The target is a YCII-related domain-containing protein from a Chloroflexota bacterium.

Target sequence: MTTASDPVEAETNQYIYHFAPVRDGFDPESMTPQEVAAAEHHYAYLKAATERGQVLLAGRSLDGDGPALVIIEAESADAARGFMENDPFVAEGVMRASLHPFRAALVRAAD

Starting nanobody, numbered sequentially along the chain: DVQLQASGGGSVQAGGSLRLSCVASQNISRFISMGWYRQVPGSQRERVALITKKGTDYAGSVEGRFTISRDNAKNSIYLQMNNLKPEDSAVYYCRAFSDGEYWGQGTQVTVSS

In silico complex, binder last:
């Protein structure tokens, strides 16, 4: 069902990216000092982006098996890829990341 | 909620020593890193020393003179500062990091010629 105010183009302004470690022995509970430095830069990067509304959610699974992910708004896939590539976890070589267009189908209301 | 209380600052002559302490309000084994940072007015905070479960790291300007250590039983980290120089004068801050960051209040270190 489509209305004049509801075009059916793609076209999402939301993207998700998720991480996989570069180093085979990576352990988020026991990182090297270099990995910790990247994690600290990554936290600051995402915190600033969250404060300006560009990051909608960033988080990680706590059980060692599940994903770590970032959901962002961006004006294009190219802009989203730039944001992901500038993430210090990626830029400093600790993590690889994969980017996908995303749609937050349901979000709970704020209390 | 994590609170960090830094202490041990003061005035000392060049060549002297000071030991900074930082006490956390909870078990420090939960943090992936803790460390000491310092700041002079008008500058960004700079990392001085970092301790993780896999090791320590130091700024080049303090290597060989400063030692970071951890005592899990006291929920504390320390910074032993030896052979202090006037350029080490700054406000020193304790930091803990996990999925977020936590900062202590600063403690002033003043090294006179």
């Amino acid at each position: 069902m489509t209305t004049a105010s509801d075009p059916v183009e793609a076209e999402t302004n939301q993207y998700i990216y998720h991480f996989a470690p570069v180093r085979d022995g990576f352990d988020p509970e026991s990182m090297t000092p270099q990995e910790v430095a990247a994690a600290e830069h990554h936290y600051a990067y995402l915190k600033a982006a969250t404060e300006r509304g560009q990051v909608l959610l960033a988080g990680r699974s706590l059980d060692g098996d599940g994903p770590a992910l970032v959901i962002i708004e961006a004006e294009s896939a190219d802009a989203a890829r730039g944001f992901m590539e500038n993430d210090p976890f990626v830029a400093e070589g600790v993590m690889r990341a994969s980017l996908h267009p995303f749609r937050a189908a349901l979000v709970r209301a704020a209390d | 909620d994590v609170q960090l209380q830094a202490s041990g600052g003061g005035s000392v002559q060049a060549g002297g020593s000071l030991r900074l302490s930082c006490v956390a309000s909870q078990n420090i084994s939960r943090f992936i890193s803790m460390g000491w940072y310092r700041q002079v007015p008008g500058s960004q905070r700079e990392r001085v020393a970092l301790i993780t479960k896999k090791g320590t790291d130091y700024a080049g300007s303090v290597e060989g003179r400063f030692t970071i250590s951890r005592d899990n039983a006291k929920n504390s980290i320390y910074l032993q500062m030896n052979n202090l120089k006037p350029e080490d004068s700054a406000v020193y801050y304790c930091r803990a990091f996990s999925d977020g960051e936590y900062w202590g209040q600063g403690t002033q270190v003043t090294v006179s010629s």

All structures and outcomes here are computed, and none has been checked by experiment.

What happens when the binder takes I32F/S98E, in CDR1 and CDR3?

Result: The variant ranks higher than the start and becomes the best design so far. Binder I32 rests against target M31, and the larger phenylalanine keeps that contact while also reaching target R60. Binder S98 has no lasting partner, whereas glutamate forms a salt bridge with the same arginine. Either mutation, or both, could account for the gain.

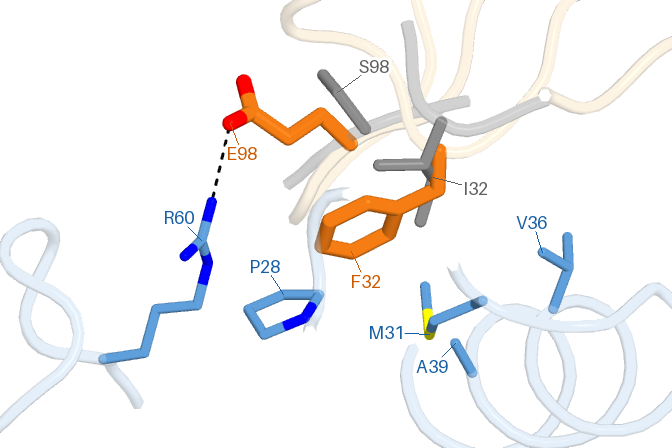
I32F/S98E near target P28, M31, V36, A39 and R60, with old side chains gray, new ones orange and target residues blue. Here and below, any dashes link polar atoms that lie close in one sampled model; the text follows the consensus of the predictions, so the two can differ.

How does the binder fare with S33K/F97N, in the same two loops?

Result: It ranks far lower, and the pair is dropped. Binder S33 sits against target V36 and hydrogen-bonds to E40, while binder F97 lies on the target helix at A39, E40 and Y43. The variant has no reliable docked position. Lysine may be too long for its site, or asparagine too small and polar to replace the ring.

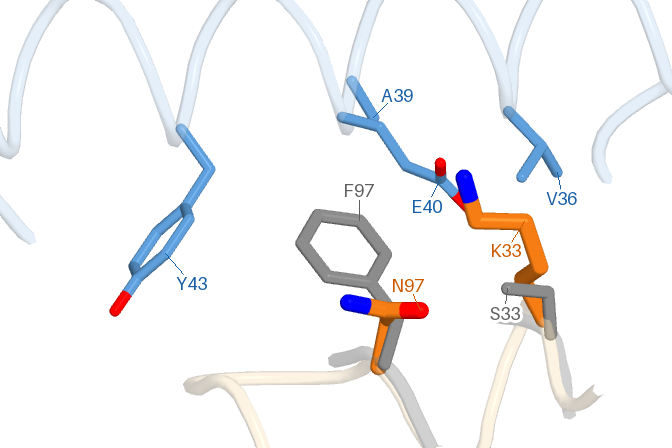
S33K/F97N laid onto the earlier design's pose, with target V36, A39, E40 and Y43.

What comes of K54L/R95G, which removes positive charges from CDR2 and CDR3?

Result: The modelled interaction gets stronger, and both mutations are carried forward. Binder L54 covers the same target loop residues as the lysine, S30, M31 and T32. In the starting design that lysine lies near target R23, a like charge, so a neutral side chain may be more comfortable here. Glycine at binder position 95 gives up the arginine's salt bridge with target E40, which is evidently dispensable in this combination.

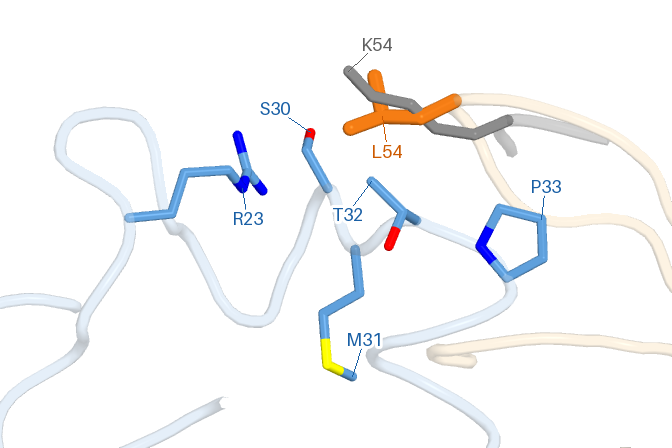
K54L beside target R23, S30, M31, T32 and P33.

What does F32W/L54S do, enlarging a CDR1 side chain and shrinking one in CDR2?

Result: This variant ranks much worse and is set aside. Binder F32 by now touches target P28, M31 and R60; tryptophan loses P28 and picks up A39. Binder S54 hydrogen-bonds to the backbone of target M31 but lacks leucine's packing along the loop, and binder T52 loses its own hydrogen bond to that backbone. A looser hold on the loop is a plausible cause, though the mutations cannot be judged separately.

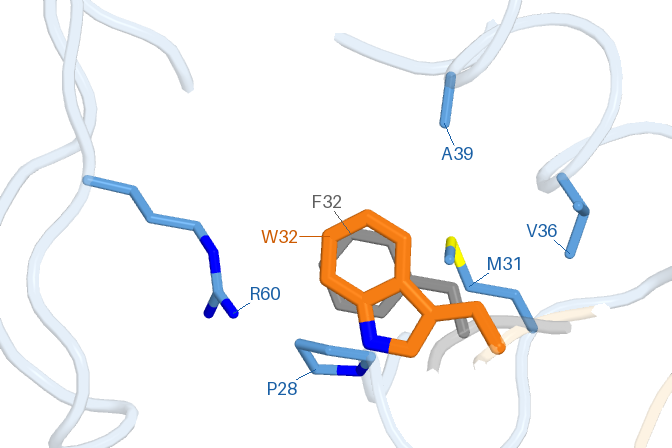
F32W among target P28, M31, V36, A39 and R60.

What about F97Y/E98W, at neighboring positions in CDR3?

Result: The pair is predicted to be very harmful and is not kept. The model can no longer place the binder with confidence. Tyrosine adds a hydroxyl to the ring that lies on the target helix, and tryptophan replaces the acid paired with target R60. Crowding, loss of the charge pair, or both may be responsible.

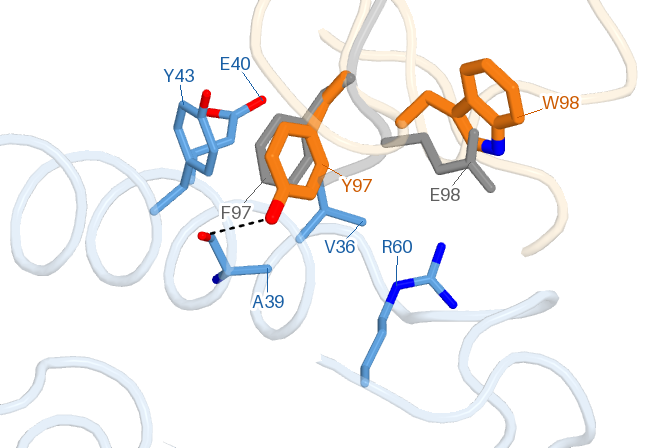
F97Y/E98W with target V36, A39, E40, Y43 and R60.

How does D57E/G100A compare, adding a carbon to one residue in CDR2 and one in CDR3?

Result: It ranks lower, so the best design so far stands. Binder D57 only grazes target P33, and binder G100 only grazes target Y43. Both replacements settle more fully against those partners, so the contacts do not explain the decline. More contact need not mean a better design.

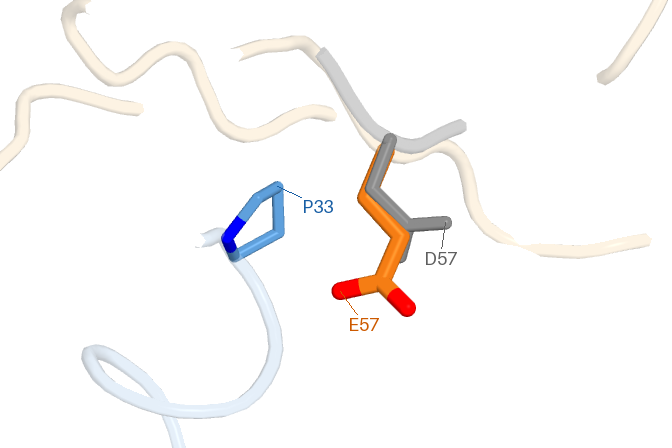
D57E next to target P33.

What is the effect of S33R/L54F, in CDR1 and CDR2?

Result: The modelled interaction gets much weaker, and neither mutation is retained. The small binder S33 fits against target V36, and binder L54 against target S30, M31 and T32. With larger residues at both sites, no dependable binding arrangement emerges. Arginine, like lysine earlier, may need more room than position 33 offers, but the phenylalanine could equally be at fault.

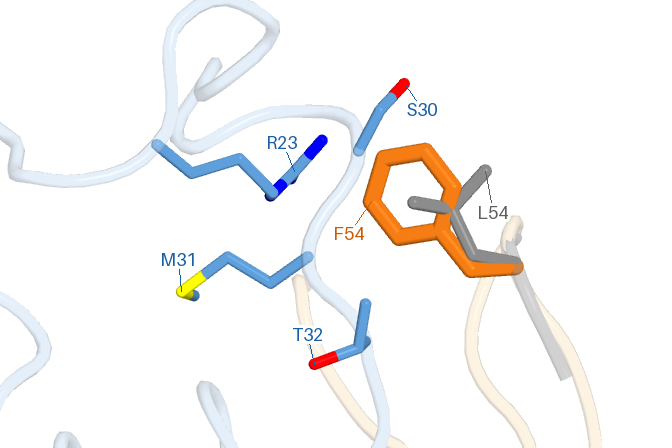
L54F laid onto the earlier design's pose, with target R23, S30, M31 and T32.

Where does S33A/E98G, with smaller residues in CDR1 and CDR3, leave the binder?

Result: It ranks far below the best design so far and is discarded. Its placement on the target becomes uncertain. Alanine removes only the hydroxyl from the binder serine beside target V36, so bulk cannot be the explanation here. Glycine removes the binder glutamate that pairs with target R60 and may also loosen CDR3, making it a reasonable but unproven suspect.

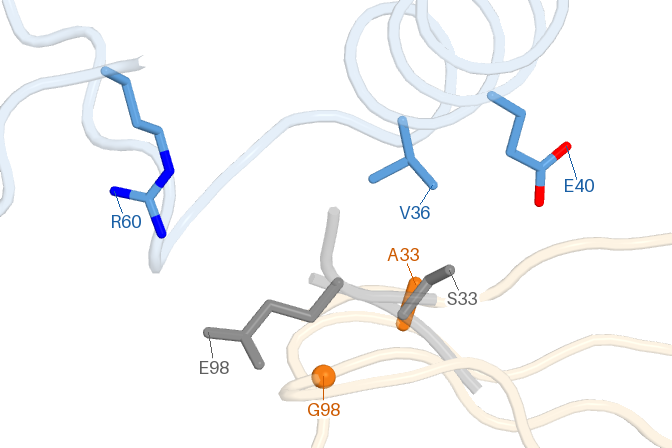
S33A/E98G with target V36, E40 and R60.

What does the single CDR2 mutation L50V do?

Result: It is predicted to be harmless, ranking about the same, and leucine stays. Binder L50 leans on target P33, which the shorter valine no longer reaches consistently. Binder D57 meets that proline instead, perhaps making up the difference.

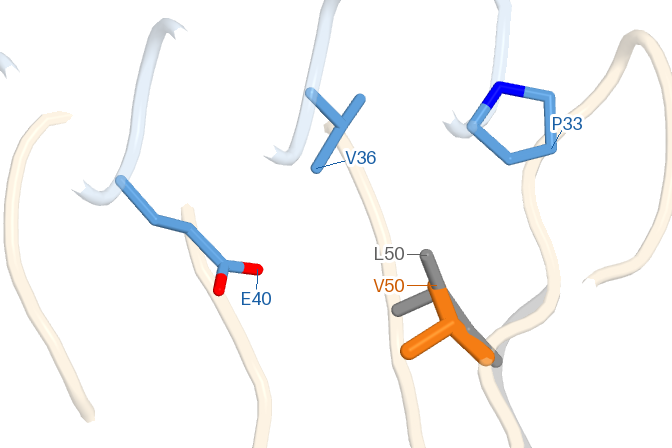
L50V near target P33, V36 and E40.

How does the binder respond to E98D, a shorter acid in CDR3?

Result: The mutation is expected to reduce affinity, so glutamate remains. Binder E98 forms a salt bridge with target R60, while aspartate finds no regular partner. Since the charge is unchanged, reach is the likely issue. This also fits the poor showing of the variants with tryptophan or glycine here.

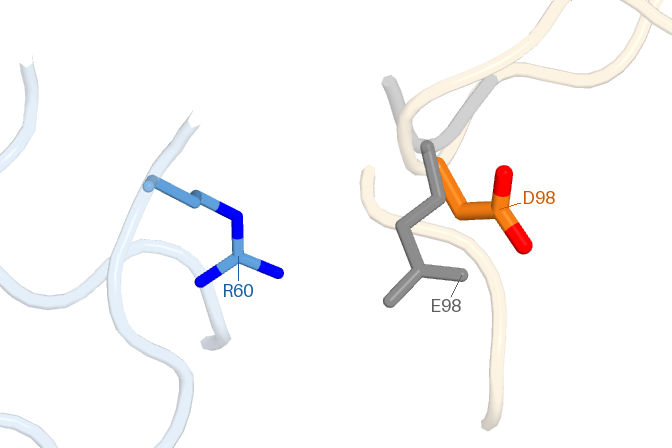
E98D and target R60.

What follows from L54F/G55I, at adjacent CDR2 positions?

Result: The variant ranks far worse and goes no further. Binder L54 lies along the target loop, with binder G55 just brushing target P33, but the variant yields no trustworthy complex. A branched isoleucine may distort a turn that suits glycine. Both variants containing F54 fare badly, although each carries another mutation that could explain it.

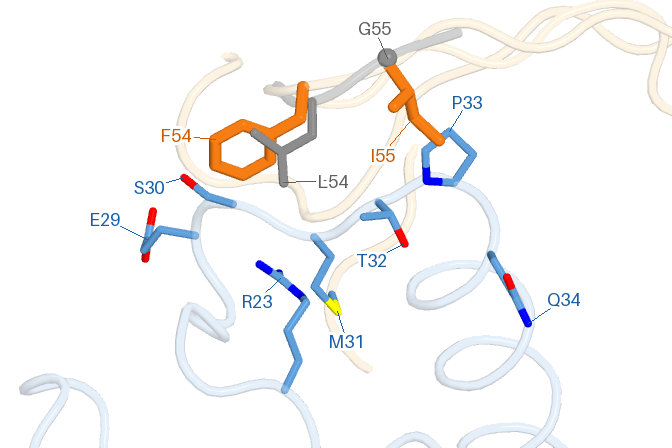
L54F/G55I laid onto the earlier design's pose, with target R23 and the stretch from E29 to Q34.

What does S29H change in CDR1?

Result: The ranking is essentially unchanged, and serine is kept. Binder S29 makes no sustained contact, and histidine only skims target E29. This position appears to lie at the margin of the interface.

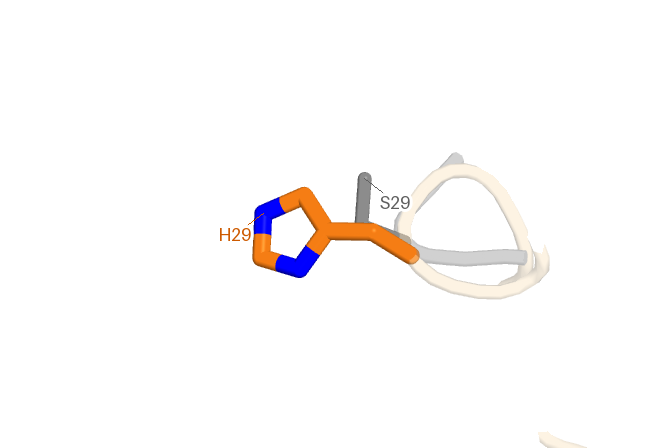
Close-up of the binder's S29H mutation.

What if L54K returns that CDR2 position to its original residue?

Result: The modelled interaction gets weaker, and leucine keeps its place. Both binder side chains lie against target S30, M31 and T32, so the difference probably comes from chemistry: lysine brings a positive charge to a partly nonpolar patch near target R23. This single mutation supports leucine's share in the earlier K54L/R95G gain, while leaving the value of G95 open.

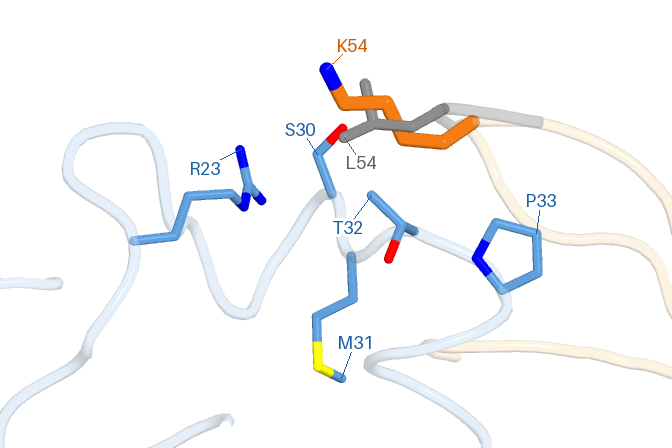
L54K beside target R23, S30, M31, T32 and P33.

How does F97I fare, exchanging one hydrophobic CDR3 residue for another?

Result: It is expected to reduce affinity sharply and is not adopted. Without binder F97 against target A39, E40 and Y43, the model finds no convincing way to dock the nanobody. Hydrophobicity alone seems insufficient, and the flat ring probably fits this helix face in a way isoleucine cannot. The asparagine and tyrosine variants are consistent with a specific need for phenylalanine, though both carry other changes.

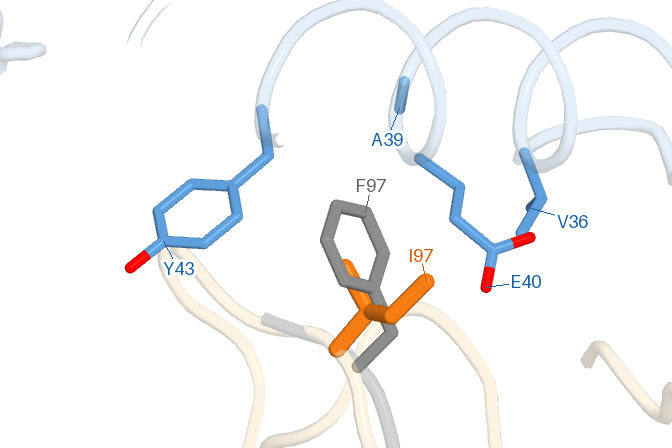
F97I with target V36, A39, E40 and Y43.

What happens with S33G/K53A, which trims residues in CDR1 and CDR2?

Result: The variant ranks better and is now the best design so far. Both positions give something up: binder G33 only brushes target V36, and binder A53 loses the lysine's hydrogen bond to the target E29 backbone, lightly touching E29, S30 and M31. Other binder residues gain, as F32 meets target V36, T52 meets target T32, and framework Y37 hydrogen-bonds to target E40. Less bulk may let the surfaces settle together, but neither mutation can be credited alone.

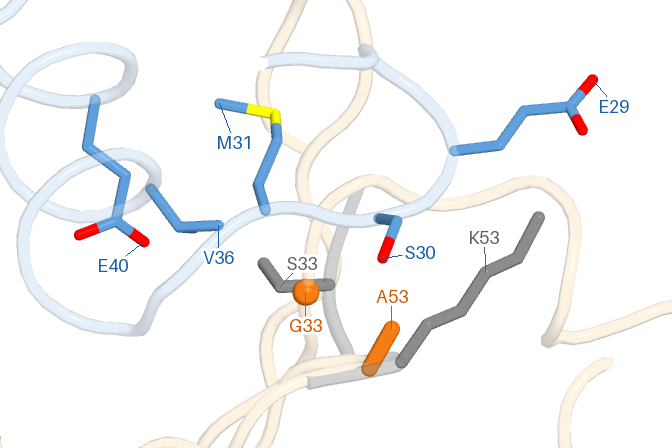
S33G/K53A near target E29, S30, M31, V36 and E40.

What is the outcome of E101Y in CDR3?

Result: The mutation is predicted to be helpful and is carried forward. Binder E101 rests on target Y43, whereas the tyrosine lies against target E40 and hydrogen-bonds to it. Replacing an acid with a hydrogen-bond donor plausibly suits this acidic neighbor. Elsewhere, binder F32 reaches target A39, binder A53 settles on target S30, and binder E98 regains its salt bridge with target R60, which had lapsed in the preceding design.

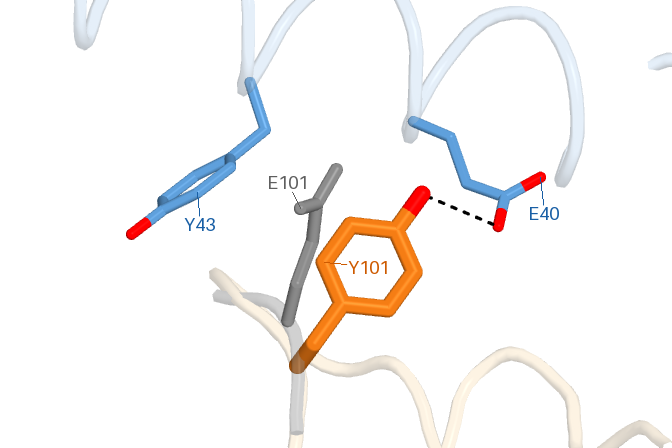
E101Y with target E40 and Y43.

And what does D99Y, two residues away in CDR3, do?

Result: It ranks lower, so aspartate stays. Binder D99 both presses against target R60 and forms a salt bridge with it. Tyrosine keeps the packing and extends to target F89 but cannot supply the charge, and binder F32 loses touch with target A39. The added aromatic contact apparently does not repay these losses.

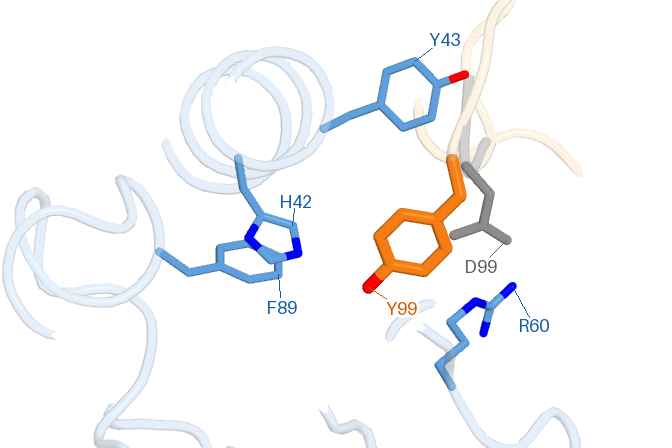
D99Y among target H42, Y43, R60 and F89.

The best design overall carries I32F/S33G/K53A/K54L/R95G/S98E/E101Y. It ranks far higher than the start, and its interface is predicted with confidence.

Final sequence: DVQLQASGGGSVQAGGSLRLSCVASQNISRFFGMGWYRQVPGSQRERVALITALGTDYAGSVEGRFTISRDNAKNSIYLQMNNLKPEDSAVYYCGAFEDGYYWGQGTQVTVSS

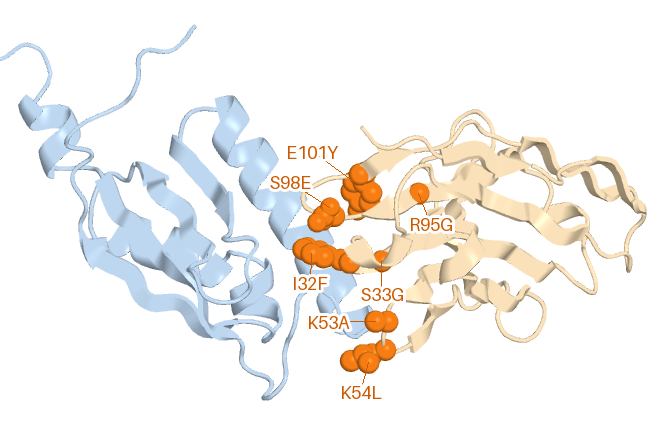
The whole final complex, with the target pale blue, the binder pale orange and side chains that differ from the start as orange spheres.

Against this target, the predictions favor close nonpolar packing on the P28–T32 loop and the adjoining helix. Binder F32 spans both, touching target P28, M31, V36 and A39 as well as R60. Binder F97 covers target A39, E40 and Y43, and no variant replacing it docks reliably. In CDR2, leucine is preferred at position 54, where it lies along target S30, M31 and T32. The backbone of binder L54 and nearby T52 hydrogen-bond to the target M31 backbone, while binder L50 and T52 cover target P33 and V36. Small residues at binder positions 33 and 53 are favored as a pair.

The target's charged residues call for well-placed partners. Target R60 is best met by acids, glutamate at binder position 98 and aspartate at 99. Target E40 takes a salt bridge from framework R47 and a hydrogen bond from binder Y101, and the design can do without R95.

The predictions argue against replacing binder F97, shortening E98, exchanging D99 for tyrosine or restoring lysine at 54. With less certainty, because these changes come only in pairs, they also discourage long basic residues at binder position 33, tryptophan at 32, serine or phenylalanine at 54, and isoleucine at 55.